# Fitting a nanobody to a bacterial DJ-1/PfpI domain

This site on a bacterial DJ-1/PfpI domain-containing protein posed a problem of mixed chemistry. Hydrophobic side chains lay among asparagines and acidic residues, so a binder had to cover the greasy patches without leaving polar groups buried and unpaired. All structures and binding changes described here were computed, and none was observed experimentally.

Target sequence: MQRLAEKNVLIVIPKDYYMENEFDPVFEAMNSEGANVLVASGKLKEAVGMKTGRTNPDVLIVDAIEGITGDSYVSAAKGVRQVKGVFHGVIVIGGNGARSYLWKDELLRLLLNDRHRSGMVVAAIGSAVPCLGKADLIQSLEVTTEPGNKKAIKEIEDAKAVVVNDPITSHNRIFTVQNANAIESFLNPFIEEVAKTSLK

Starting nanobody: DVQLVESGGGVVQPGGSLRLSCVASGYTIRDNPVGWYRQAPGKEREKVAHITRSGRTFYADSAKGRFTISRDESKNTVYLQMNSLRPEDTAAYYCRAFDALTLEKYWGQGTLVTVSS

Computed backbone of the complex, before any changes:
Amino acid sequence: MQRLAEKNVLIVIPKDYYMENEFDPVFEAMNSEGANVLVASGKLKEAVGMKTGRTNPDVLIVDAIEGITGDSYVSAAKGVRQVKGVFHGVIVIGGNGARSYLWKDELLRLLLNDRHRSGMVVAAIGSAVPCLGKADLIQSLEVTTEPGNKKAIKEIEDAKAVVVNDPITSHNRIFTVQNANAIESFLNPFIEEVAKTSLK
Amino acid sequence: DVQLVESGGGVVQPGGSLRLSCVASGYTIRDNPVGWYRQAPGKEREKVAHITRSGRTFYADSAKGRFTISRDESKNTVYLQMNSLRPEDTAAYYCRAFDALTLEKYWGQGTLVTVSS
Repeated sequence: MQRLAEKNVLIVIPKDYYMENEFDPVFEAMNSEGANVLVASGKLKEAVGMKTGRTNPDVLIVDAIEGITGDSYVSAAKGVRQVKGVFHGVIVIGGNGARSYLWKDELLRLLLNDRHRSGMVVAAIGSAVPCLGKADLIQSLEVTTEPGNKKAIKEIEDAKAVVVNDPITSHNRIFTVQNANAIESFLNPFIEEVAKTSLK
Repeated sequence: DVQLVESGGGVVQPGGSLRLSCVASGYTIRDNPVGWYRQAPGKEREKVAHITRSGRTFYADSAKGRFTISRDESKNTVYLQMNSLRPEDTAAYYCRAFDALTLEKYWGQGTLVTVSS
């Protein structure tokens, strides 16, 4: 049974140095559940993975904001476009590129905030977890990230969240995932939350 | 307006092969993901295979190793090569386009595949 039939899931990768062992199992699982899967990044170029992986995004992050139509919509600050569809789940992939390219991405902050405020599900894995802090989504929450990633831990604490040593955390449709080893534990609860969302 | 036209279905014995084609018009397969779905009698429609804009592929467990999705951008056509067919592959097969920017979905009319001895 494909639990995410008719659901749209966005997987966000940094433009380079995405973590393959985070991306690959997530991509496979979302497709296996029948979701409409798109990959987004800050650049429409082939992304180099942490090791040997290569993948090309389908859309820019800016094009994914508010389910923007075929016109290139550069800034969500204009905020008036009619939405033809929505993303019901957003998963941000870690890797060294997450710190370099995603933590400072203001459009990703807007996307994450908008999707969560609209009742949808957001998740970040490993070194991507600070992106949720930048979007003001984790204040006062217990969250997880890569153990020993001092810079990610500092960013999370600066966002007024508490770092815990759990494989995953889940609160109010916000998931954080410690690393690739925790992905199996993350998938089913995430899929169940996305399956509950409105199709609008 | 977007149109998807499937062809290549038919009746085949177990172990046989078929190649399905999906010709798109009003939609550029080079720029957007395309997939194959199937619906067996009394079952819900399920994703069988998918090819992203970049050429990354996905196959359902029931199809892995036997089916290959591919595209010919010059003909604006997506293919599903189905080998080692089994009776449980009997279904209507649909090409589905998914506009990456608008999130709109477009379906073809379907082509019937029957695998029987």

Residues are numbered sequentially along each chain, without an antibody numbering scheme. All mutations were in the nanobody, and each trial was compared with the parent sequence, meaning the best design up to that point.

## Trial 1

P33→L, S54→P, R56→P and L101→P were tried together. The original residues touched target L38, N56, F23/F27 and D63, respectively, and R56 also formed a salt bridge with target D24. The set was predicted to be very harmful, with no reliable binding geometry. Proline lacks arginine's reach and charge, and the new prolines may also have distorted the loops.

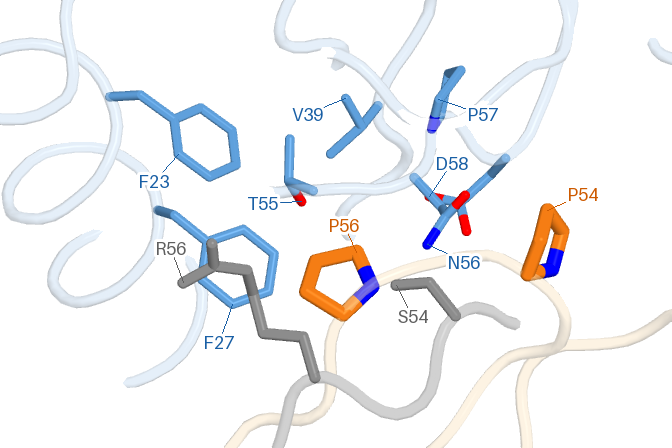
R56→P and S54→P near target F23, F27 and N56, with old side chains gray, new ones orange and target residues blue. Dashes in these pictures mark polar contacts in a single prediction; a bond that most other predictions lack is treated as absent in the text.

## Trial 2

F58→Y and Y59→F in CDR2 accompanied L101→P in CDR3. F58 had rested against target E28, N31 and S32, Y59 had grazed target E28, and L101 had met target D63. The prediction was strongly harmful, and the complex could not be placed with confidence. L101→P, shared with trial 1, was a suspect but was never isolated.

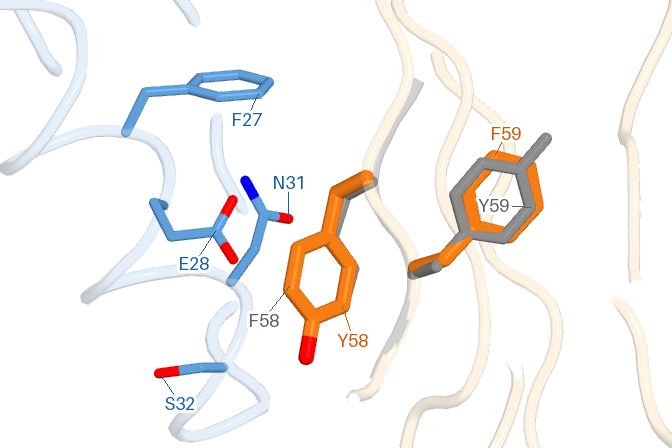
F58→Y and Y59→F beside target F27, E28, N31 and S32.

## Trial 3

Y59→E replaced the CDR2 tyrosine that only brushed target E28. It was predicted to be helpful and entered the parent sequence. E59 made no lasting target contact, and binder R56 lost a hydrogen bond to the backbone of target R54, so the contacts did not explain the gain.

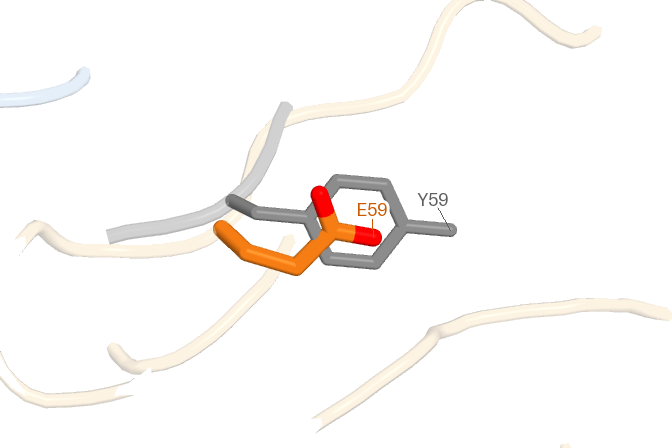
Y59→E, with no target residue close enough to draw.

## Trial 4

P33→I changed a CDR1 residue lying against target L38. This single mutation was predicted to be very harmful. I33 only skimmed target V37, L38 and D58. Despite some new contacts elsewhere, binder T52 left target F27 and binder A100 left target L38. The branched side chain may have fitted poorly among its existing neighbors.

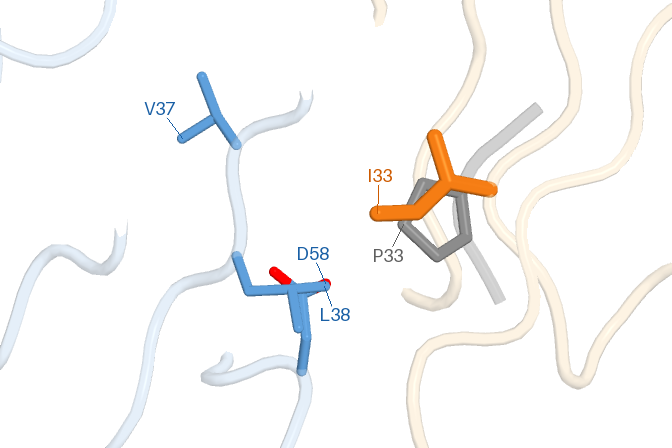
P33→I near target V37, L38 and D58.

## Trial 5

G26→A, S54→D and L103→T came next. G26 had no stable partner, S54 touched target N56, and L103 covered target G85, V86 and F87. Together they were predicted to be severely harmful, leaving no trustworthy pose. Threonine may have been too short and polar for that patch, or aspartate unwelcome near target D58.

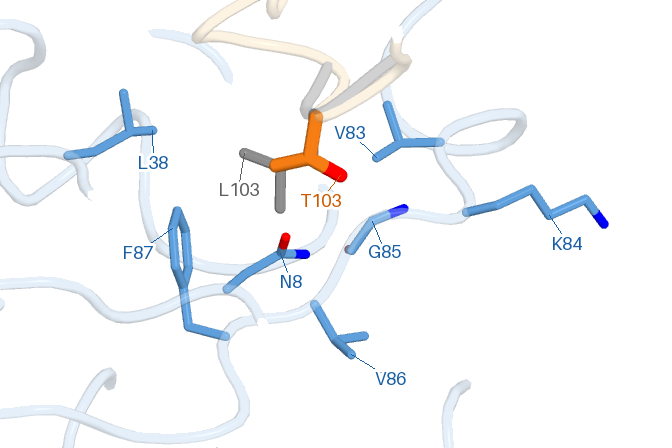
L103→T among target N8, L38, V86 and F87.

## Trial 6

This trial combined H50→F, R53→S, F58→K and D99→F. H50 had lightly touched target N31 and V37, while F58 lay on the target helix around N31. R53 had hydrogen-bonded to the backbone of target P57, and D99 had paired with target R81. A very harmful effect was predicted, without a dependable complex. Giving up an aromatic surface and polar partnerships at once probably cost too much.

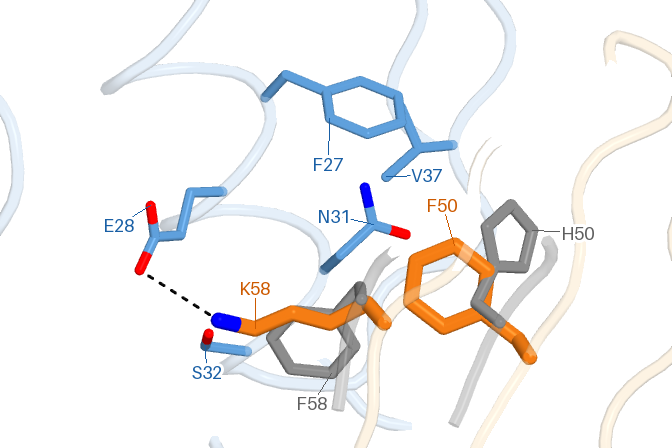
F58→K and H50→F near target F27, E28, N31 and V37.

## Trial 7

H50→R lengthened the CDR2 side chain that grazed target N31 and V37. It was predicted to be harmless but no real improvement, and was not kept. Arginine lay against target V37 and hydrogen-bonded to its backbone and to target N31. The cost of desolvating a charge may have offset those bonds.

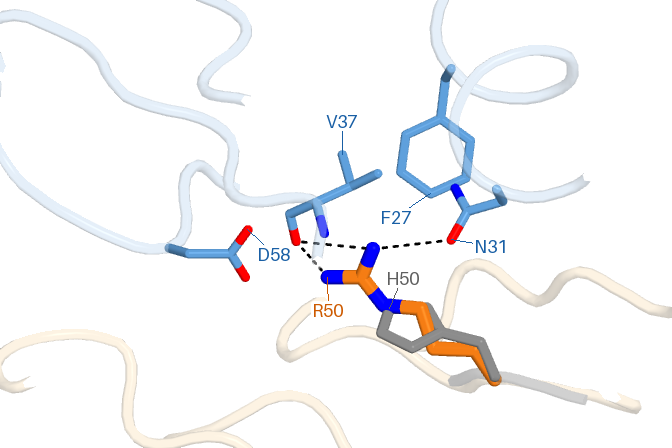
H50→R beside target N31 and V37.

## Trial 8

G26→E, S54→D, L101→M and L103→F were combined. G26 lacked a regular contact, S54 met target N56, and the leucines touched target D63 and the G85–F87 loop, respectively. The combination was predicted to be highly harmful, and no convincing pose emerged. Phenylalanine may have crowded that loop, although S54→D, shared with trial 5, could also have been responsible.

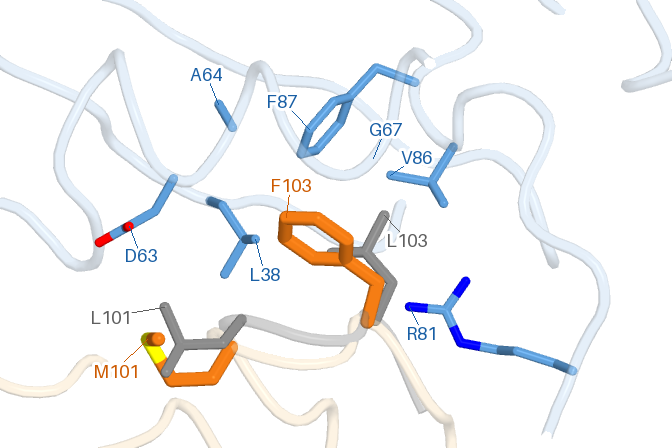
L103→F and L101→M near target L38, D63, V86 and F87.

## Trial 9

P33→I returned with S54→G, F98→L and A100→V. P33, F98 and A100 had all touched target L38. F98 also reached target N36, A100 reached target D58, and S54 met target N56. The set was predicted to be helpful, and all four mutations joined the parent sequence.

I33 now sat against target L38 and D58, and V100 against target L38 and V59. L98 kept only target N36, while G54 made glancing contacts. Since P33→I alone had been harmful in the same parent sequence, its value evidently depended on context. Shrinking residue 98 may have let I33 and V100 settle around target L38, but no single mutation could take the credit.

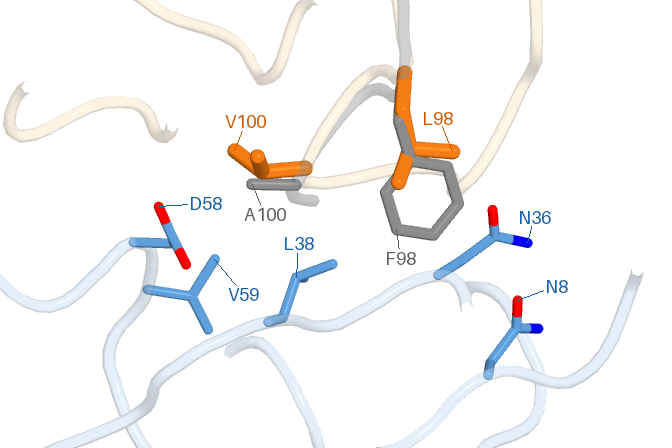
A100→V and F98→L around target N36, L38, D58 and V59.

## Trial 10

R30→K and T52→A were paired with E59→Y, a reversal of trial 3. R30 had no steady partner, T52 touched target F27, and E59 grazed target E28. These were predicted to be helpful and were all carried forward. K30 stayed unengaged, Y59 still only grazed target E28, and A52 brushed target D58. Binder V100 gained contact with target D58 as binder R53 lost it. The smaller alanine may have allowed repacking, but the contacts gave no clear explanation.

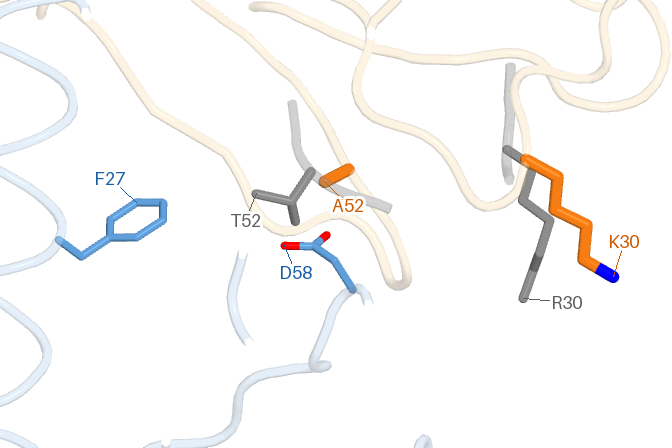
T52→A and R30→K, with target F27 and D58.

## Trial 11

The mutations were R53→Y, G54→L, R56→M and E104→L. R53 had touched target L44 and N56 and bonded to the backbone of target P57. R56 had rested on target F27 and V39, bonded to the backbone of target N56 and paired with target D58. G54 had skimmed target N56, and E104 had no consistent partner. The result was predicted to be very harmful, with no credible pose. Removing both positive charges beside an acidic loop was a likely cause.

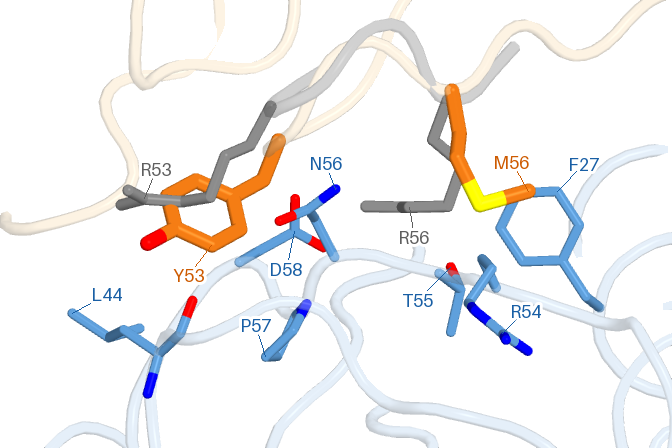
R56→M and R53→Y, laid onto the earlier design's pose, near target F27, L44, N56 and D58.

## Trial 12

I33→L, R53→K, R56→S and D99→N followed. I33 had contacted target L38 and D58, both arginines had gripped the target's N56–D58 loop, and D99 no longer had a steady partner. This group was predicted to be markedly harmful. L33, K53 and S56 merely brushed target V37, D58 and T55, respectively, and N99 remained unengaged. Even the conservative swaps lost their grip in this combination, suggesting that side-chain shape and reach mattered.

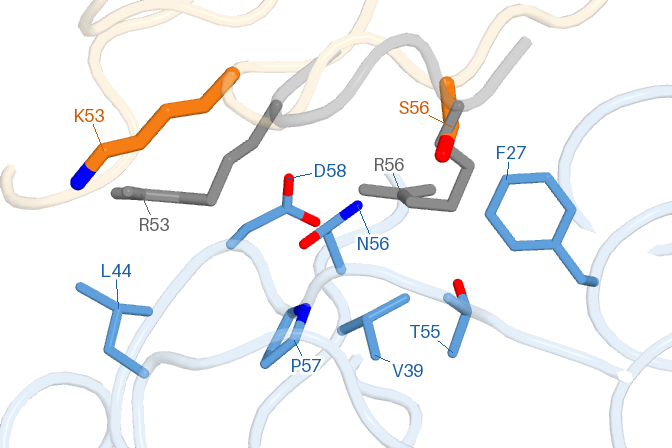
R56→S and R53→K near target F27, L44, N56 and D58.

## Trial 13

G54→N, L98→N, L101→V and E104→T were introduced together. G54 had grazed target N56, L98 and L101 had touched target N36 and D63, and E104 had no firm contact. The predicted effect was very harmful, and the pose was unresolved. Trading leucines for a polar and a shorter residue may have loosened CDR3.

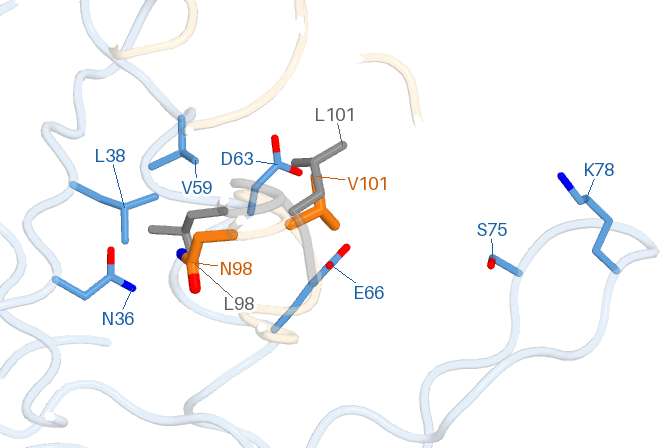
L101→V and L98→N near target N36, L38, V59 and D63.

## Trial 14

D31→L altered a CDR1 residue with no stable target contact. It was predicted to be harmless, with no clear gain, and the parent sequence stood. L31 found no partner either, though binder I33 lost contact with target L38. Added hydrophobicity probably had nothing to cover here.

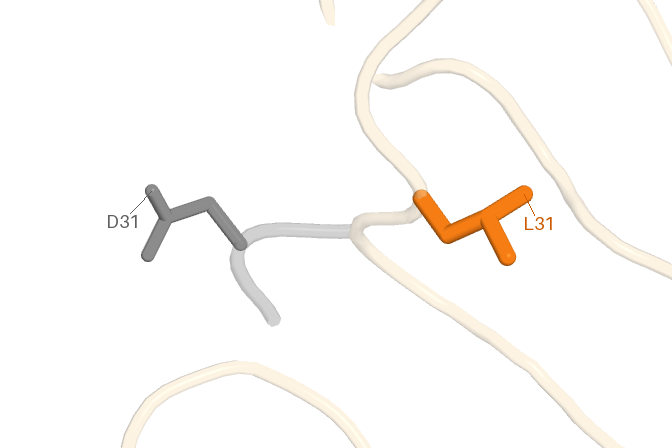
D31→L, with the old binder laid onto the new pose and no target residue close enough to draw.

## Trial 15

I33→T, F58→N, L98→I and L103→I changed residues across the interface. I33 had touched target L38 and D58, F58 the target helix, L98 target N36, and L103 target N8, L38 and G85–F87. The set was predicted to be severely harmful, with no well-defined complex. Polar replacements likely removed useful packing, and isoleucine's different branching may have added to the damage.

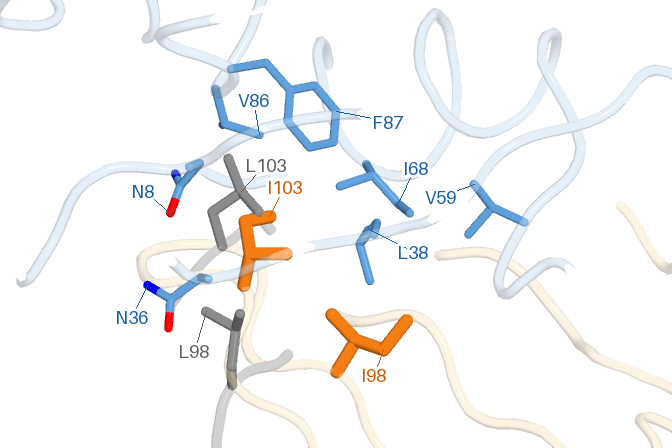
L103→I and L98→I near target N8, N36, L38 and F87.

## What this target wants

The best design came from trial 10. It carried R30→K, P33→I, T52→A, S54→G, F98→L and A100→V, and was predicted to bind far better than the start, with a confidently modelled interface.

Final nanobody: DVQLVESGGGVVQPGGSLRLSCVASGYTIKDNIVGWYRQAPGKEREKVAHIARGGRTFYADSAKGRFTISRDESKNTVYLQMNSLRPEDTAAYYCRALDVLTLEKYWGQGTLVTVSS

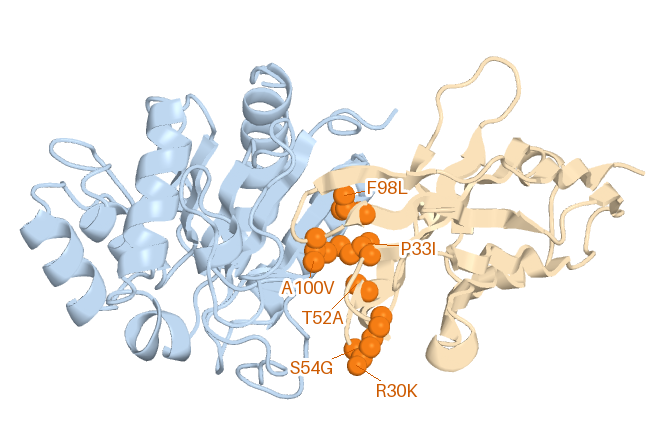
The whole final complex, with the target pale blue, the binder pale orange and side chains that differ from the start as orange spheres.

The predictions favored aliphatic side chains fitted together around target L38: binder I33, V100 and L103, flanked by L98 and L101. They also favored binder F58 against the target helix, small residues at binder positions 52 and 54, and long, positive R53 and R56 at the target's N56–D58 loop. Binder K47 and R96 hydrogen-bonded to target N31 and N36, and binder K64 paired with target E28, although none of these was varied.

The predictions argued against new loop prolines, aspartate at binder position 54, and replacing the CDR2 arginines, F58 or the CDR3 leucines. Those warnings came from combined mutations, so individual blame remained uncertain. Above all, the predictions favored treating neighboring positions as a unit, with isoleucine at binder position 33 accepted only alongside other changes.